# Shaping a minibinder against a Chitinophaga beta-barrel protein

The target is an outer membrane beta-barrel domain-containing protein from Chitinophaga, and the sequence used may represent a single domain.

Target sequence: MKIKWLISFFLLCIITKARAQSEFPKGWIFPLEMGQGVVTNFHSDPDLFLATLAFSPQVTVVPGRLRLGLSGGGAFYNKRIYGTGGGRVSLMISKGPKVMESTVLNAQLVGEFLFGTKDQRLVGGGFATEIGHMATISMKAHRDYVWNNWWFSGSLGIHLFKKKAPKLPEL

The site spans several beta strands and their adjoining loops. The binder, a 74-residue minibinder, faces it with its second and third helices.

Starting binder: DDDIDRLLEPAARIALTSSDHRERLIAAAAHFVLSVIRVVRIVADSEADSEETKRHIADFQFSNFELGARINLN

Backbone model:
Amino acid sequence: MKIKWLISFFLLCIITKARAQSEFPKGWIFPLEMGQGVVTNFHSDPDLFLATLAFSPQVTVVPGRLRLGLSGGGAFYNKRIYGTGGGRVSLMISKGPKVMESTVLNAQLVGEFLFGTKDQRLVGGGFATEIGHMATISMKAHRDYVWNNWWFSGSLGIHLFKKKAPKLPEL
Amino acid sequence: DDDIDRLLEPAARIALTSSDHRERLIAAAAHFVLSVIRVVRIVADSEADSEETKRHIADFQFSNFELGARINLN
């Protein structure tokens, strides 16, 4: 039983790494993510193909370090569609290179917990990168404690309702 | 872009029609990786936050989701 030990160690790593600023701008983002992956229990049964859709409004709560958010959407596997909803947390783990100010690249560690409409209870997370203020690529793994399987997924996200571009204003 | 676009359709076709379950999973993963590469190139070629760029990326998103849904129906 080392779960609280791992959580404490993880939080310490977060604190020491998150002193770099400017990579998580303040405010909200509204990613719409679509992904695919597998659902597996590592037994004799064949792996099931997973398709996902998620809307994930998120807000920066510690600039340059931490976002909190909600996630709502659906999952398609086993020839059925399931609704999902829950929360997520995102932590910046690497500063992106500062190239021409118009391109922002970052690396994020993501934690998620999701509830599904057929009693799925998913705890997991993964890695994400935000590209150019408009797209996100992520890879995640979740454990479903009710159905005793794993979800492994990769997704593409686009940021809806992005703030107005800092291009030339009309005079 | 032409080389990547030429590989997307065969990968999707294999993912939907192959009788080998392992080959279908590999083809779907390849389709996703190619889509990610295309999205990265689209963003790199378009430094501004244009609506046309976002629509182009959204087309790849919907293509990937549609492929996943079709695989699940087969």

None of these binders has been made or assayed, so every structure and outcome is computed. Each design mutates the running best, initially the starting binder, and is compared with it.

## The central strands

Is the Q61M variant predicted to be a stronger or weaker binder than the running best?

Result: Stronger, and Q61M is carried forward. In helix 3, glutamine hydrogen-bonds to the backbone of target L32 and L156 and packs against M34, L156, G157 and I158. Methionine gives up the hydrogen bonds but keeps the packing. A nonpolar side chain probably suits these greasy surroundings better than an amide, which is costly to strip of water.

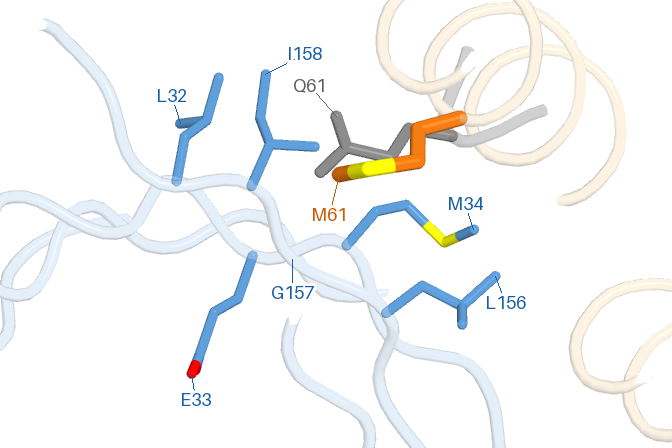
Q61M near target L32, M34, L156 and I158, with the old binder laid onto the new pose; in the close-ups, old side chains are gray, new ones orange and target residues blue. The close-ups each come from a single predicted structure, whose polar contacts are dashed; the text follows the consensus of the predictions, so the two can differ.

Do A44V, E47Q and F65I together make a better, worse or equivalent binder in the prediction?

Result: Equivalent, so the running best stays. Binder position 44 makes no steady contact either way, and loop residue 47 loses a marginal touch on target M134. In helix 3, I65 keeps the phenylalanine's contacts with target M34 and L53 but misses T52. A smaller hydrophobe seems tolerable here, at least in this combination.

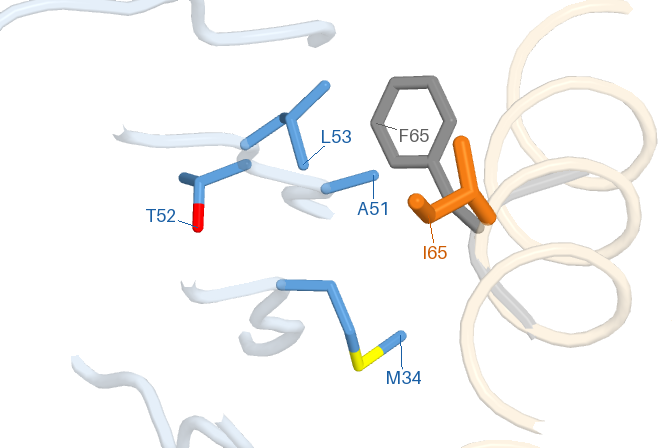
F65I beside target M34, A51, T52 and L53.

Is the predicted effect of F32L on affinity positive, negative or null?

Result: Negative, and F32 stays. From helix 2, its ring lies across target Q36, G154, S155 and L156, whereas leucine reaches only G154. Glycine leaves an open patch on a strand, which a broad, flat ring probably covers better than a branched chain.

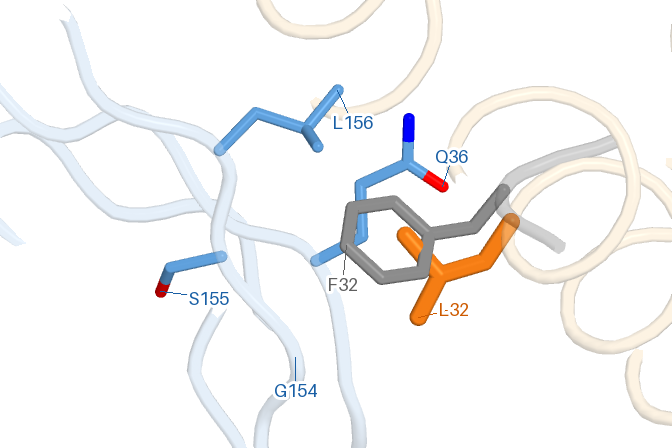
F32L beside target Q36, G154, S155 and L156.

## Around target F49 and F76

Does N72R count as a gain, a loss or neutral for predicted binding?

Result: A loss, so it is dropped. Near the end of helix 3, asparagine packs on target F76 and hydrogen-bonds to its backbone. Arginine trades this for contact with target F49, while binder L25, A28 and F32 each lose a contact. The long, charged chain may unsettle the fit of helix 2.

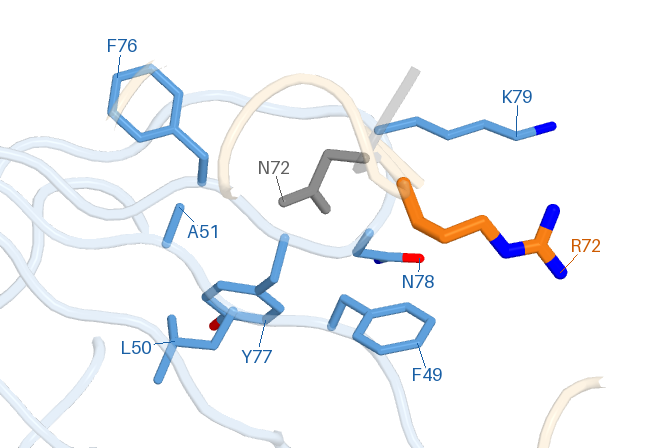
N72R among target F49, F76 and K79.

What is the call on A69E with N72A: keep, cut or indifferent?

Result: Keep; predicted binding improves, and both join the running best. Binder position 69 packs on target F76 before and after. A72 loses the asparagine's hydrogen bond but contacts both target F49 and F76, and its backbone bonds to that of K79. Binder L73 now reaches target K79 and R80, and binder F65 reaches F76. A small residue at 72 plausibly lets the helix settle closer, although neither mutation is tried alone.

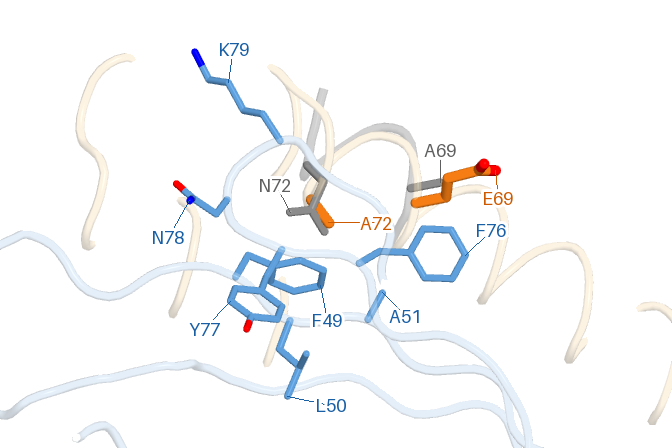
N72A and A69E near target F49, F76 and K79.

Is the L25E variant expected to bind more strongly or more weakly than the running best?

Result: More weakly, so L25 stays. This helix 2 leucine packs against target V38, D47 and F49. Glutamate loses that packing and puts a negative charge near the like-charged D47. Lost hydrophobic contact and repulsion probably both contribute, and new contacts elsewhere do not compensate.

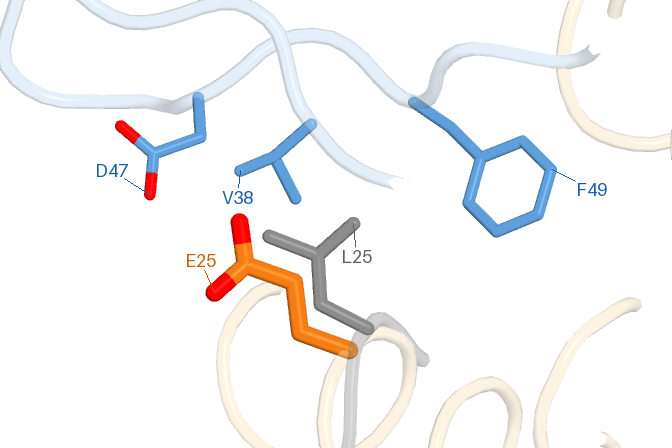
L25E beside target V38, D47 and F49.

## Target L156 and the neighboring strands

Is V39I modelled as a better, worse or equivalent binder?

Result: Worse, and V39 stays. Both side chains pack on target L156 from helix 2, so the contacts do not explain the difference. There may simply be little room for an extra carbon.

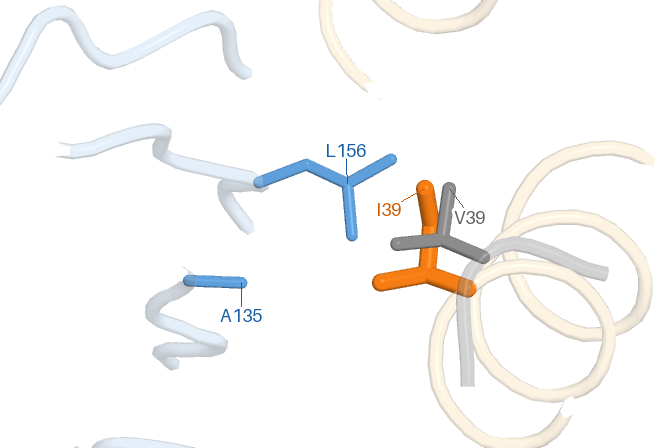
V39I beside target A135 and L156.

Is the computed effect of A58F on affinity positive, negative or null?

Result: Positive, and A58F is carried forward. Alanine in helix 3 has no steady partner, whereas phenylalanine reaches target L32, a contact that binder F62 gives up. Binder V43 also picks up target M134. The ring likely covers hydrophobic surface that alanine is too short to reach.

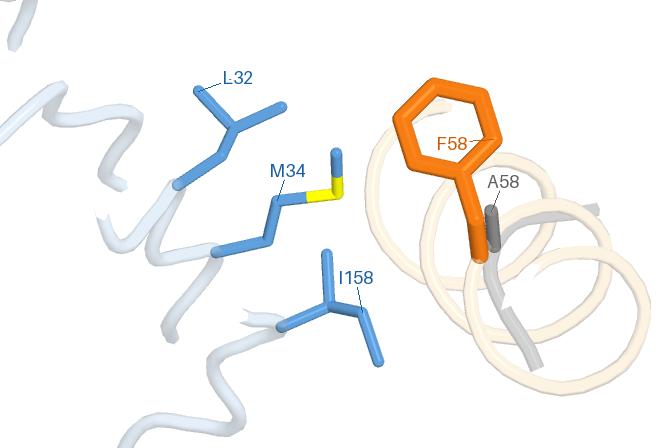
A58F near target L32, M34 and I158.

## Along helix 2 and the binder's tip

Taken together, are L25M, V40I and L73Y a predicted gain, a loss or neutral?

Result: A loss, and all are dropped. Binder M25 keeps target V38 and F49, and I40 packs on I137, which valine only grazes. Y73 retains target F76, K79 and R80 but misses I81, while binder A72 loses F49 and its backbone bond to K79. Tyrosine may displace the helix tip, but no single mutation can be blamed.

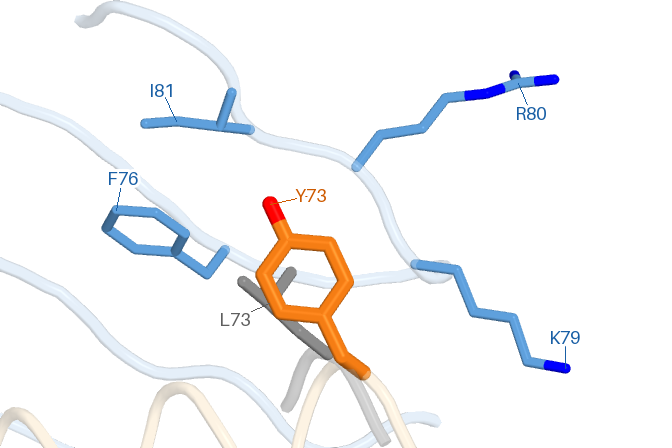
L73Y beside target F76, K79, R80 and I81.

Going by the prediction, is L25Y with V43S one to keep, one to cut or a matter of indifference?

Result: Cut; predicted binding worsens sharply. Binder Y25 keeps target F49 but loses V38, and S43 keeps I131 but loses M134. Binder H21 also loses its hydrogen bond to the backbone of target D47. A bulky ring at one end of helix 2 and a small polar group at the other could each spoil the packing.

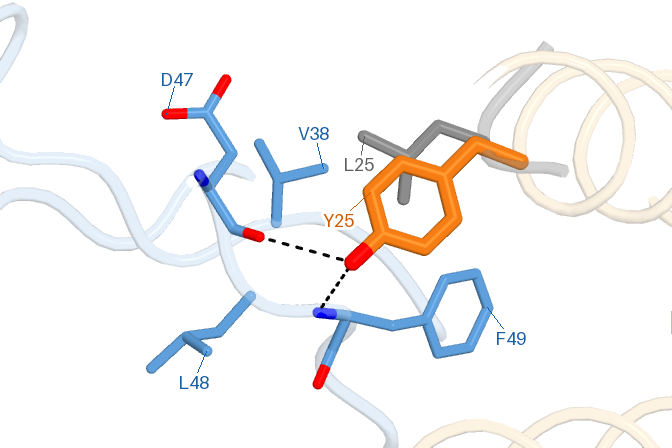
L25Y beside target V38, D47 and F49.

Is the variant with V36A and N74Q a stronger or weaker predicted binder than the running best?

Result: Much weaker, so both are dropped. In helix 2, V36 touches target I137 and L156. Alanine keeps only I137, and binder V39 loses L156 too. The binder's terminal residue, 74, merely brushes target K79 in either form. Thinner packing in the middle of helix 2 is the likelier cause.

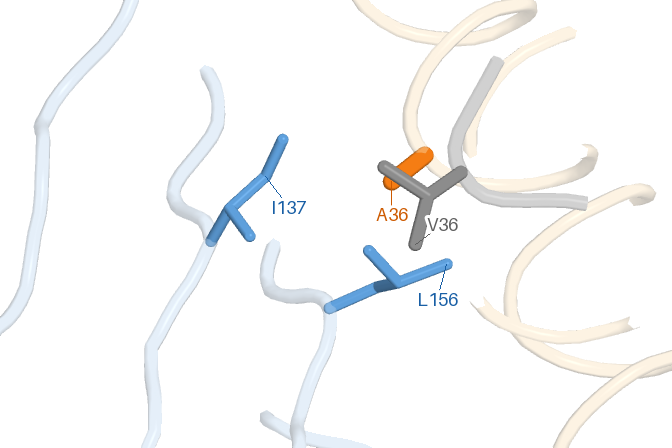
V36A beside target I137 and L156.

Do A28R, A72I and L73G give a better, worse or equivalent binder, as computed?

Result: Far worse, and none is kept. In the running best, binder A28 and A72 sit against target F49, and L73 packs on F76 and K79 through I81. The variant cannot be placed reliably, so its contacts are unknown. Enlarging the alanines could crowd the interface, while glycine removes the leucine's packing and tends to loosen a helix.

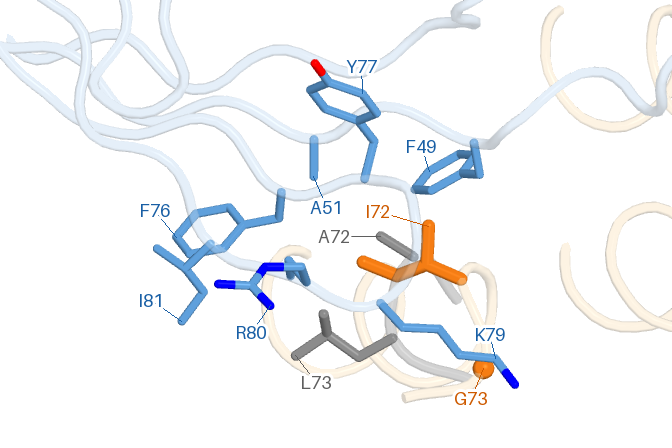
A72I and L73G near target F49, F76, K79 and I81.

## Helix 3 and its flanking loops

Is the expected effect of K54F with F62H on affinity positive, negative or null?

Result: Strongly negative, and both are dropped. Binder K54 packs on target M134 and I158 and hydrogen-bonds to the backbone of H159 and F161, while binder F62 only grazes M34. The variant has no dependable binding geometry. A phenylalanine side chain cannot supply the lysine's hydrogen bonds, which makes K54F the likelier cause, though F62H may contribute.

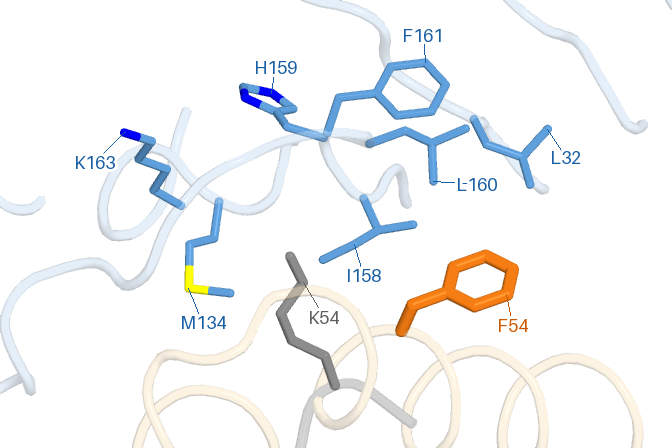
K54F near target M134, I158, H159 and F161.

Should F65P, I71T and N74L together be labelled a gain, a loss or neutral for modelled binding?

Result: A large loss, so the running best stands. Binder F65 normally packs on target M34, L53 and F76, and I71 on F49, while N74 brushes K79. The variant's placement is too uncertain to read contacts from. Proline may well break helix 3, and threonine offers F49 less nonpolar surface, but these effects are not separated.

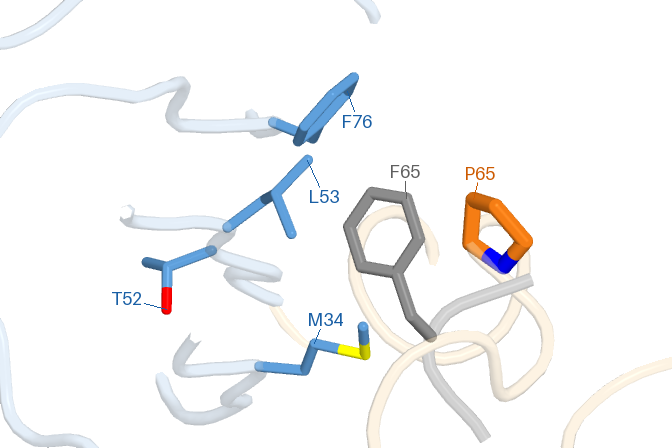
F65P near target M34, T52, L53 and F76, with the variant laid onto the earlier design's pose.

What is the call on A48V, I57L and I71L: keep, cut or indifferent?

Result: Keep; predicted binding improves, and all three are carried forward. Binder loop residue V48 just reaches target M134, where alanine has no steady contact. L57 adds M134 to the isoleucine's contact with I158, and L71 stays on target F49. Binder H21 and R24 gain F49 as A28 loses it, and binder V36 loses L156. Leucine's reach and its greater preference for helices may help, but the credit belongs to the set.

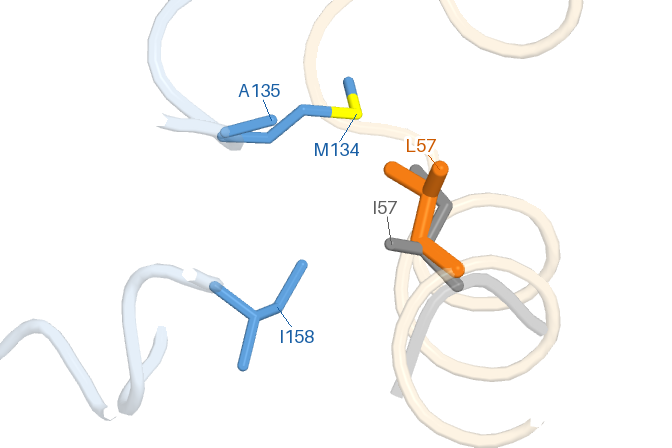
I57L beside target M134, A135 and I158.

Is N74Q alone predicted to be a stronger or weaker binder than the running best?

Result: Neither, about on par with it, so N74 stays. Either amide makes only glancing contact with target K79. This suggests that V36A drives the earlier paired loss, although the background now differs.

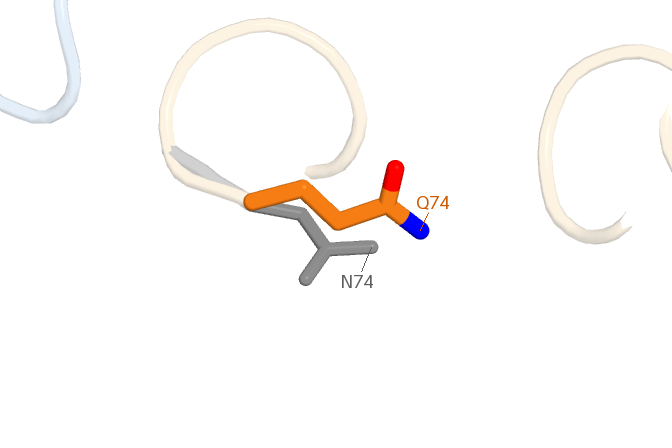
N74Q, with no target residue close enough to be drawn.

## What the target favors

The best design overall carries A48V, I57L, A58F, Q61M, A69E, I71L and N72A. It is predicted to bind far better than the starting binder, with a confidently modelled interface.

Final binder: DDDIDRLLEPAARIALTSSDHRERLIAAAAHFVLSVIRVVRIVADSEVDSEETKRHLFDFMFSNFELGERLALN

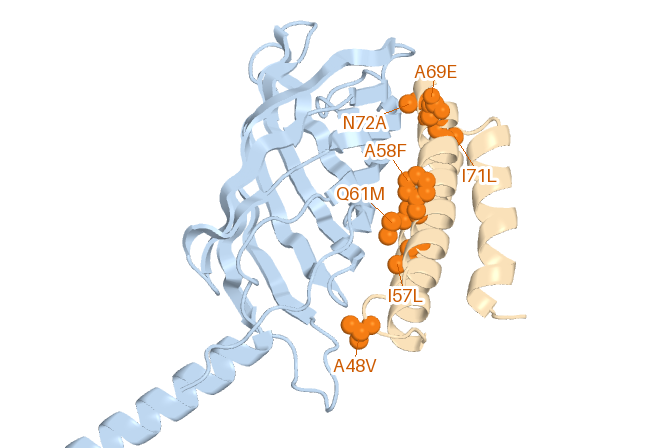
The whole final complex, with the target pale blue, the binder pale orange and side chains that differ from the start as orange spheres.

The predictions favor a broad, closely fitted nonpolar face. On helix 3, that means methionine at 61 and phenylalanine at 58 against target L32, M34, L156 and I158, with L57 on M134 and a hydrophobe at 65. On helix 2, they favor the F32 ring over target G154, leucine at 25 near F49, and valines at 36, 39 and 43 against I137, L156, I131 and M134.

At the edges, binder H21 and K54 supply hydrogen bonds to the target backbone. Around target F49 and F76, the favored tip is a small A72 between leucines at 71 and 73, with the evidence coming mostly from combined mutations.

The predictions argue against a negative charge at binder 25 beside target D47, shrinking 32 or 36, and enlarging 39 or putting a long, charged chain at 72. Less certainly, they also disfavor losing K54 or placing proline or glycine in helix 3.